Client: The target is a rhodanese domain-containing protein from Saprospirales: MWTKDIKNVRAGTLIDVRYREEFDQCNVPGSVNIPWDLHLYYLDELMEYPKPLVFFCEEGYRSGLVALSLQTLGFEEVYNGGCWLDVLNELEADVLTAA

The starting minibinder is: MLIRLTEENLRRLFDAAGVSPEERNIPDHGKILAYIGELHLPRRVLDLMVRVIARIFGLSEEQEERMRRALEEVAREQEAARQ

Predicted complex (target, then binder):
Amino acid sequence: MWTKDIKNVRAGTLIDVRYREEFDQCNVPGSVNIPWDLHLYYLDELMEYPKPLVFFCEEGYRSGLVALSLQTLGFEEVYNGGCWLDVLNELEADVLTAA
Amino acid sequence: MLIRLTEENLRRLFDAAGVSPEERNIPDHGKILAYIGELHLPRRVLDLMVRVIARIFGLSEEQEERMRRALEEVAREQEAARQ
């Protein structure tokens, strides 16, 4: 149902769709915060950000809804990255190379 | 004017589309519907929301159209209640 794809987290724009309060507590450095319930107000910005767009949140449900919404509107190269901690771990090459 | 898809309204949409409680009981449906219920939607995006729900729950084109009509009715009711 919800496909998770984090293989492109280094190539484009990382978008945390958690609420601002969640984002301010801790986040993926360099990511942009666009709360999931507001994403349709940011369509112009989303069209301009470097692609691919990888959305993530706490559990993947909010980011999955955002990604699906944008795909339904015809956006290409938009992906559900799932949990923001998994995105962070993917960016930290040490986890992948230090095994 | 913002439209809210409460639990009651969502149940009406599924009923109108002919989707039984068993058919909508897909993995994680409770979490998905709870998040959808948090949204306050302007009328211009209601069609998008129906299309998203239809993709999530695998609705046929006929079921989706029934849901769209039901959602338009819900929107009119909420607008009337505020006048």

Consultant: Every structure and binding outcome here is a computed prediction; nothing is measured.

Client: The first round changes the binder with Pro27Asn, Val52Tyr and Arg55Ser. Loop residue Pro27 has no steady contact. In helix 3, Val52 rests against target Leu68 and Ser69, while Arg55 lies on target Leu68 and hydrogen-bonds to Thr72. Would you keep the variant or drop it?

Consultant: Drop it; predicted binding suffers badly, and no reliable pose emerges. Tyrosine may be too bulky for valine's place, and serine too short to replace arginine. The start remains the parent, the design we build on.

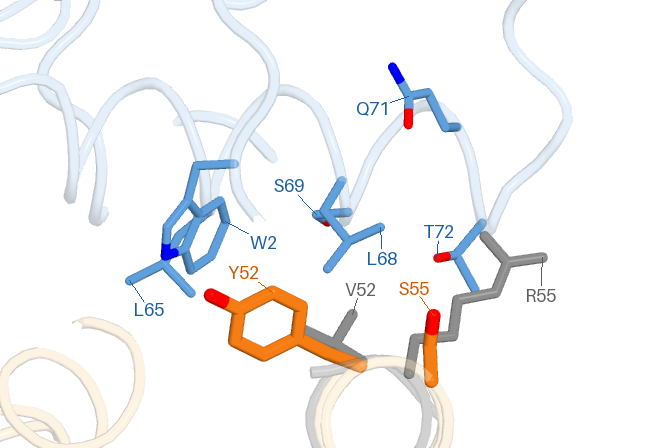
Val52Tyr and Arg55Ser are overlaid on the parent's pose, old side chains gray and new orange, with target residues including Leu68, Ser69 and Thr72 blue. Throughout, dashed lines are the polar contacts of just the one model drawn; the text follows the consensus of the predictions, so the two can differ.

Client: Next come Ile26Val, Tyr35Glu and Arg44Lys. Only Tyr35, in helix 2, makes steady contact, against target Trp36, Tyr61 and Arg62. Do they impair binding?

Consultant: Yes, modelled binding is severely impaired, with no convincing placement. A charged glutamate probably cannot replace a broad ring among those aromatic neighbours.

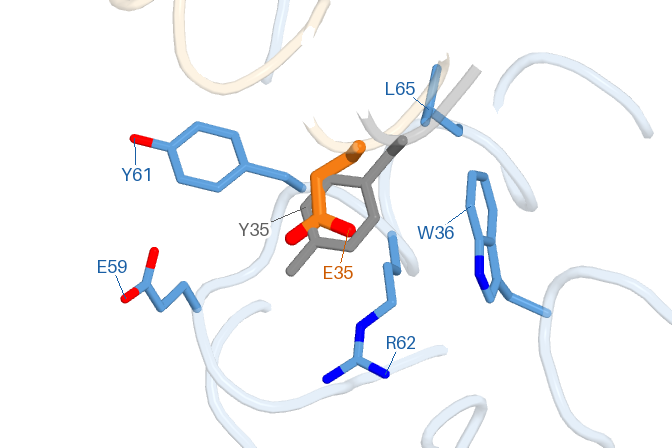
Tyr35Glu is shown with target Trp36, Tyr61 and Arg62.

Client: Take Lys31Met, Tyr35Trp and Leu48Thr. Lys31, in helix 2, forms a salt bridge with target Glu59 and touches Tyr61; Leu48, in helix 3, meets target Leu40, Thr72 and Leu73. True or false: this variant binds less tightly than the parent.

Consultant: True, much less tightly in the prediction, which settles on no pose. Losing the charge pair, enlarging the ring or putting polar threonine among leucines could each contribute.

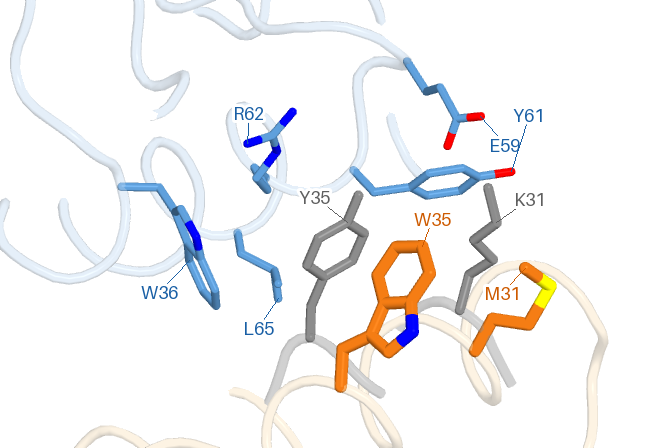
Tyr35Trp and Lys31Met are overlaid near target Trp36, Glu59 and Tyr61.

Client: Loop residue Asp28 touches and hydrogen-bonds to target Tyr61. Does Asp28Ile, with Tyr35Ile and Val52Ser, reduce affinity?

Consultant: Yes, it sharply reduces predicted affinity, leaving the pose uncertain. Isoleucine's side chain cannot form that bond, and the other changes likely sacrifice nonpolar packing.

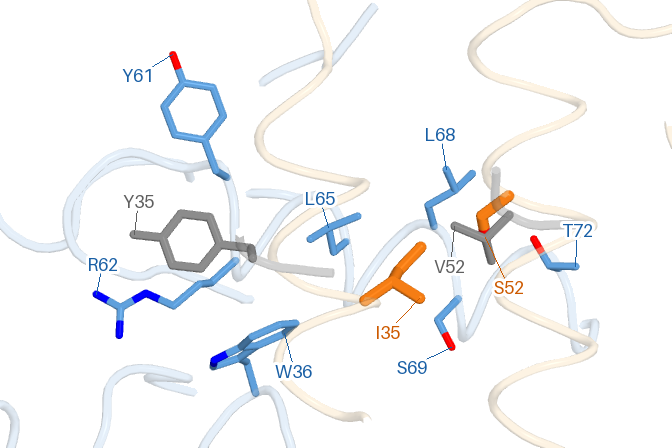
Val52Ser and Tyr35Ile are overlaid near target Trp36, Tyr61 and Leu68.

Client: Ile32, in helix 2, leans on target Trp2. Could Ile32Tyr, Tyr35Ser and Arg55Met weaken the interaction?

Consultant: Yes, they are expected to weaken it greatly. Without a dependable complex, I can only infer crowding at Trp2, or the loss of Tyr35's ring and Arg55's hydrogen bond.

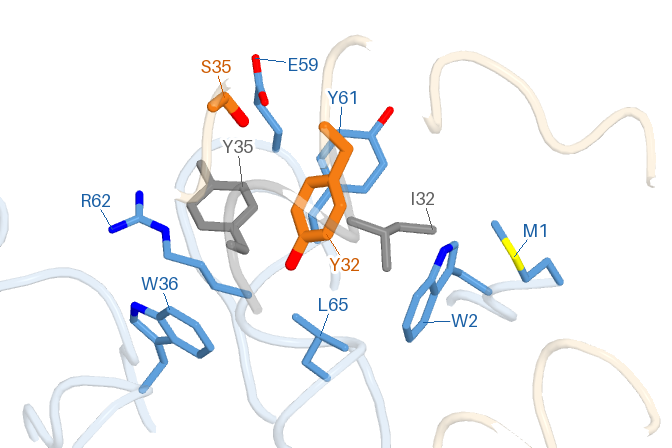
Ile32Tyr and Tyr35Ser are overlaid near target Trp2, Trp36 and Tyr61.

Client: Lys31Gly replaces the partner of target Glu59, while Val74Ile and Ala75Val alter helix 4 residues without steady contacts. Do they make a weaker binder?

Consultant: Yes, far weaker by prediction, with no clear docking. Glycine removes the charge and may also loosen helix 2, since it makes the backbone more flexible.

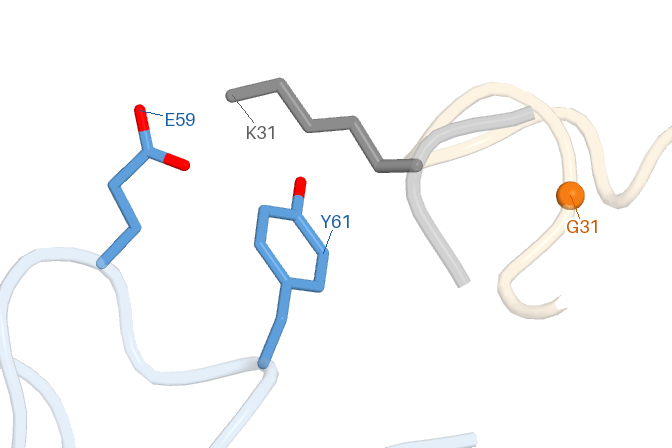
Lys31Gly is overlaid near target Glu59 and Tyr61.

Client: Now Ile26Met, Tyr35Val and Ile56Leu. Ile56, in helix 3, sits against target Trp2 and Leu68. Keep or drop?

Consultant: Drop it; computed binding suffers heavily. Leu56 keeps both partners and Met26 grazes target Trp2. Val35 still meets target Trp36 and Arg62 but loses Tyr61, suggesting that a small side chain cannot span this site, though the other changes may matter too.

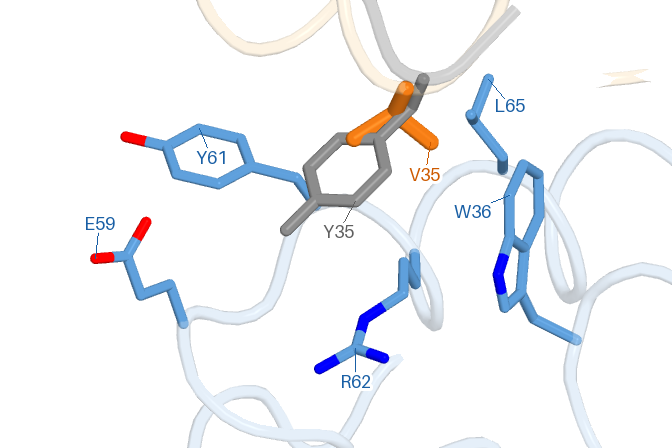
Tyr35Val is shown with target Trp36, Tyr61 and Arg62.

Client: Glu38, in helix 2, hydrogen-bonds to target Tyr19. Does Glu38Lys, with Lys31Glu and Arg55Lys, impair binding?

Consultant: Yes, predicted binding is badly impaired and the pose unresolved. Glu31 would probably repel target Glu59, and lysine at 38 cannot accept a hydrogen bond as glutamate can.

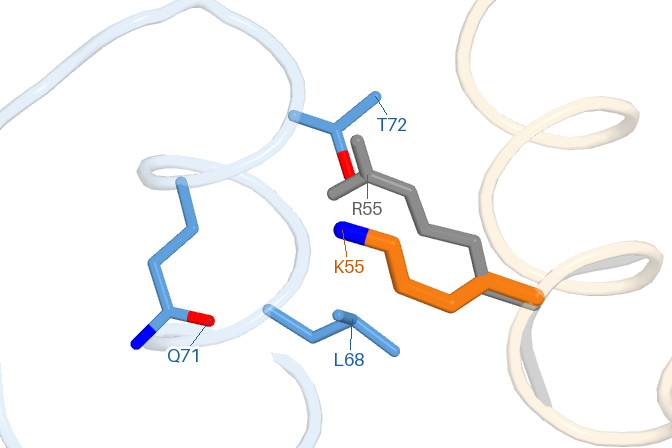
Arg55Lys is overlaid near target Leu68, Gln71 and Thr72.

Client: His29Asn, Ile53Leu and Arg82Gln alter a loop, helix 3 and helix 4, at positions without steady target contact. True or false: this variant binds less tightly.

Consultant: True, it is predicted to bind far less tightly, with no trustworthy pose. The contacts don't explain why.

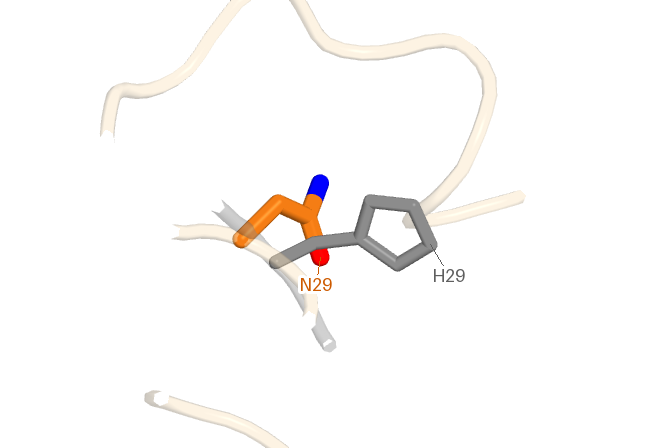
His29Asn is overlaid on the parent's pose, with no target residue close enough to draw.

Client: Loop residue Leu39 touches target Trp36 and Asp37. Does Leu39Trp, with Asp28Leu and Ile32Phe, reduce affinity?

Consultant: Yes, modelled affinity falls steeply, and no firm arrangement appears. The larger rings may crowd the target's tryptophans, while Leu28 gives up a hydrogen-bonding group.

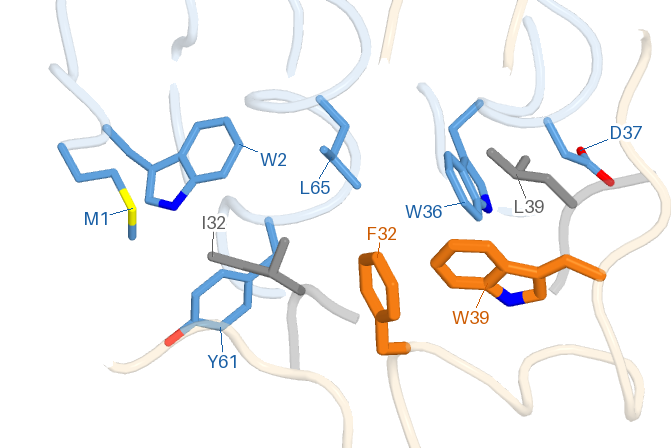
Ile32Phe and Leu39Trp are overlaid near target Trp2, Trp36 and Asp37.

Client: Lys31Tyr, Glu38Phe and Ile56Trp replace partners of target Glu59, Tyr19 and Trp2, respectively. Could they weaken the interaction?

Consultant: Yes, a large loss is predicted, without a credible pose. Both charged partners disappear, and tryptophan may not fit where isoleucine does.

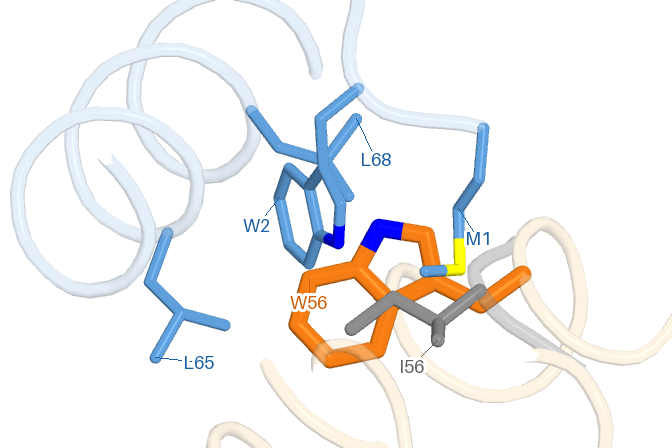
Ile56Trp is overlaid near target Trp2 and Leu68.

Client: Asn25Arg, Leu39Met and Val45Phe all fall in loops. Asn25 has no steady contact, Leu39 meets target Trp36 and Asp37, and Val45 touches target Leu40. Do they make a weaker binder?

Consultant: No, a stronger one by prediction, and it becomes the parent. Phe45 reaches target Leu43 as well as Leu40. Met39 keeps target Trp36 but loses Asp37, binder Glu38 now also touches Trp36, and Arg25 finds no steady partner. Fuller coverage of the leucines by a nonpolar ring is a plausible reason, but no change is isolated.

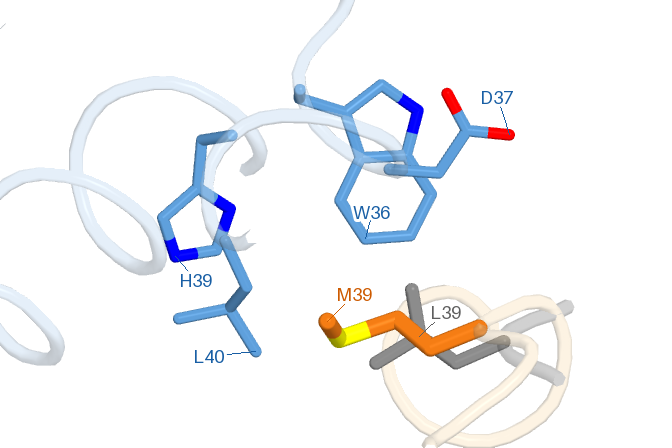
Leu39Met is shown with target Trp36, Asp37 and Leu40.

Client: On that parent come Pro21Ala, Met39Glu and His40Phe, all in loops. Pro21 has no steady contact, Met39 lies on target Trp36, and His40 just brushes target Tyr41. Keep or drop?

Consultant: Drop it; expected binding suffers greatly, and the placement is unreliable. Glutamate probably covers tryptophan poorly and may be repelled by target Asp37.

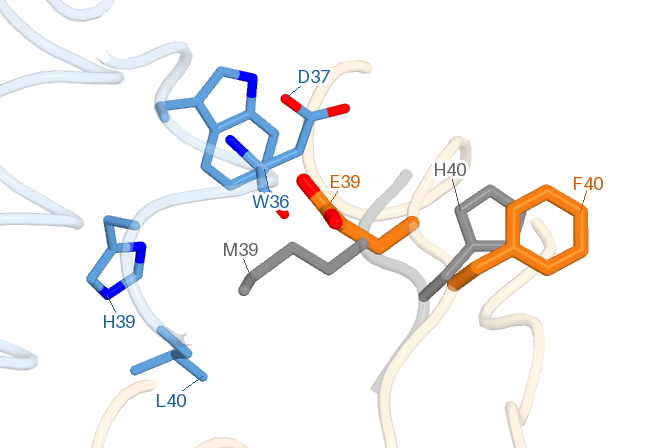
Met39Glu and His40Phe are shown with target Trp36 and Asp37.

Client: Lys31Val and Tyr35Glu replace residues touching target Tyr61, and Gly58Trp alters a loop position without steady contact. Do they impair binding?

Consultant: Yes, computed binding is severely impaired, with no settled pose. The likely costs are the salt bridge to target Glu59 and, again, the ring at binder position 35.

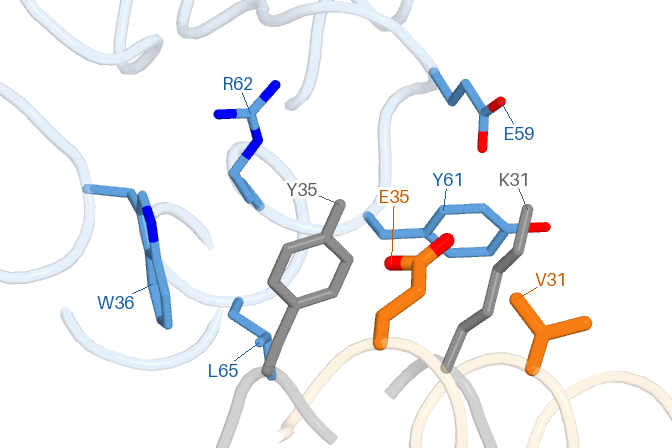
Tyr35Glu and Lys31Val are overlaid near target Trp36, Glu59 and Tyr61.

Client: Consider Tyr35Asp, Arg55Thr and Ile56Arg. In this parent, Arg55 touches target Leu68 and Thr72, and Ile56 touches target Met1, Trp2 and Leu68. True or false: the variant binds less tightly.

Consultant: True, far less tightly as modelled, and no convincing complex forms. Placing charges against largely nonpolar surfaces is probably costly, because they must shed water.

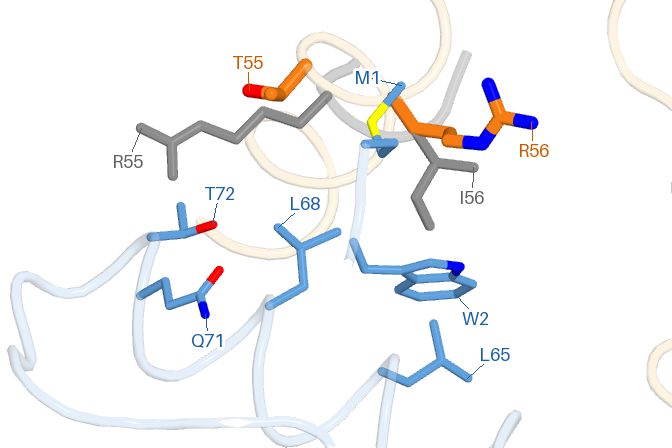
Ile56Arg and Arg55Thr are overlaid near target Trp2, Leu68 and Thr72.

Client: Ile32Val shortens a partner of target Trp2, while Leu48Met and Arg55Asn replace partners of target Thr72. Do they reduce affinity?

Consultant: Yes, predicted affinity drops a long way, and the pose is doubtful. Asparagine may lack arginine's reach, and flexible methionine may fit less snugly than leucine, but their effects cannot be separated.

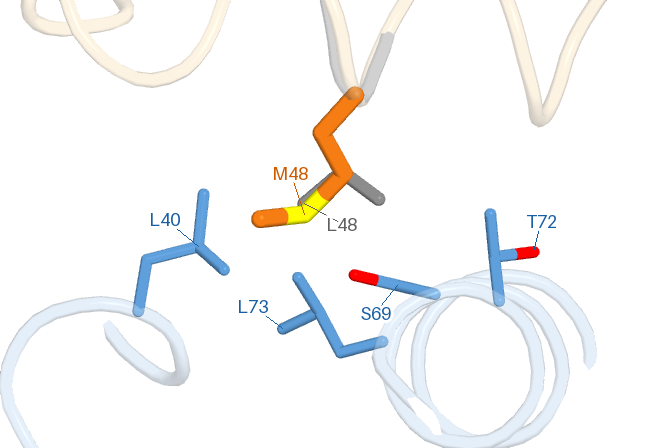
Leu48Met is overlaid near target Leu40, Thr72 and Leu73.

Client: Binder Leu2, in a loop, grazes target Tyr41; Ile36, in helix 2, meets target Leu65; Phe45 covers target Leu40 and Leu43. Could Leu2Trp, Ile36Ala and Phe45Trp weaken the interaction?

Consultant: Yes, they are expected to weaken it drastically, leaving no reliable placement. Alanine may open a gap over Leu65, and either tryptophan could be too large.

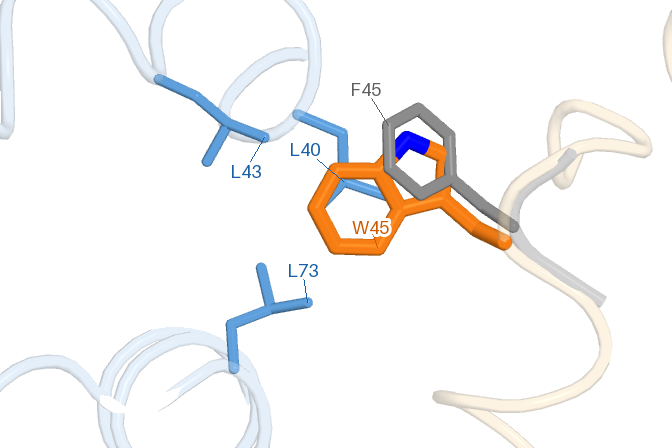
Phe45Trp is overlaid near target Leu40, Leu43 and Leu73.

Client: Met1Gln and His29Asn alter binder loop residues without steady contacts, and Ile32Val trims the side chain against target Trp2. Do they make a weaker binder?

Consultant: No, a stronger one in the prediction, so all three carry forward. Val32 keeps target Trp2 and adds Tyr61, perhaps seating helix 2 better, while Gln1 and Asn29 have no steady partners. No single change can take the credit. His29Asn and Ile32Val each appear in an earlier losing variant, so a poor combination doesn't condemn every member.

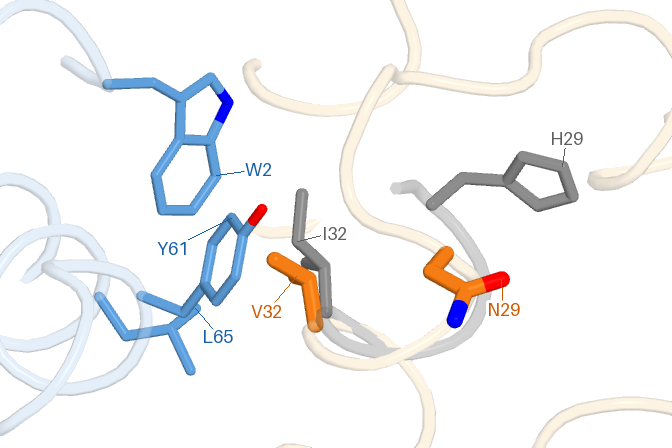
Ile32Val and His29Asn are shown with target Trp2, Tyr61 and Leu65.

Client: Which design is best overall?

Consultant: That one, with far better predicted binding than the start and a confidently modelled interface. It carries Met1Gln, Asn25Arg, His29Asn, Ile32Val, Leu39Met and Val45Phe: QLIRLTEENLRRLFDAAGVSPEERRIPDNGKVLAYIGEMHLPRRFLDLMVRVIARIFGLSEEQEERMRRALEEVAREQEAARQ

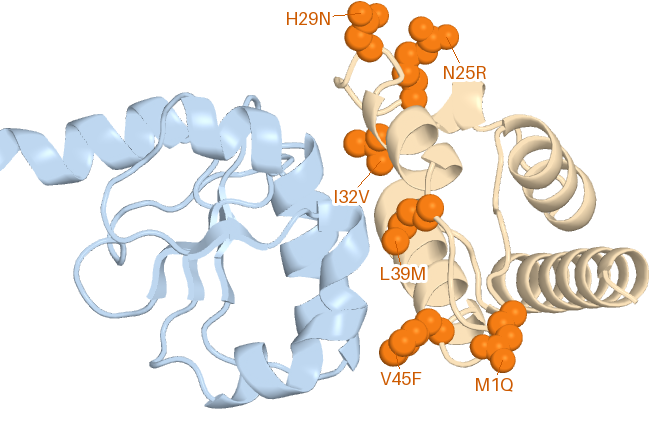
The final complex shows the target in pale blue and the binder in pale orange, with side chains that differ from the start as orange spheres.

Client: What does this target want from a binder?

Consultant: The predictions favor closely fitted nonpolar side chains supported by a few polar contacts. On binder helix 2, that means Tyr35 spanning target Trp36, Tyr61 and Arg62, compact Val32 against target Trp2 and Tyr61, and Ile36 on target Leu65. Positive Lys31 pairs with target Glu59, and Glu38 hydrogen-bonds to target Tyr19.

In the loops, they favor Asp28 beside target Tyr61, Met39 on target Trp36, and Phe45 over target Leu40 and Leu43. On helix 3, aliphatic Leu48, Val52 and Ile56 cover the target's leucine-rich surface, while Arg51 and Arg55 hydrogen-bond to target Thr72, Arg51 to its backbone.

They disfavor replacing Tyr35, Lys31 or Arg55, putting charges at binder positions 39 or 56, and putting large rings at 32, 52 or 56. Because the changes always come in groups, each of these preferences remains an inference.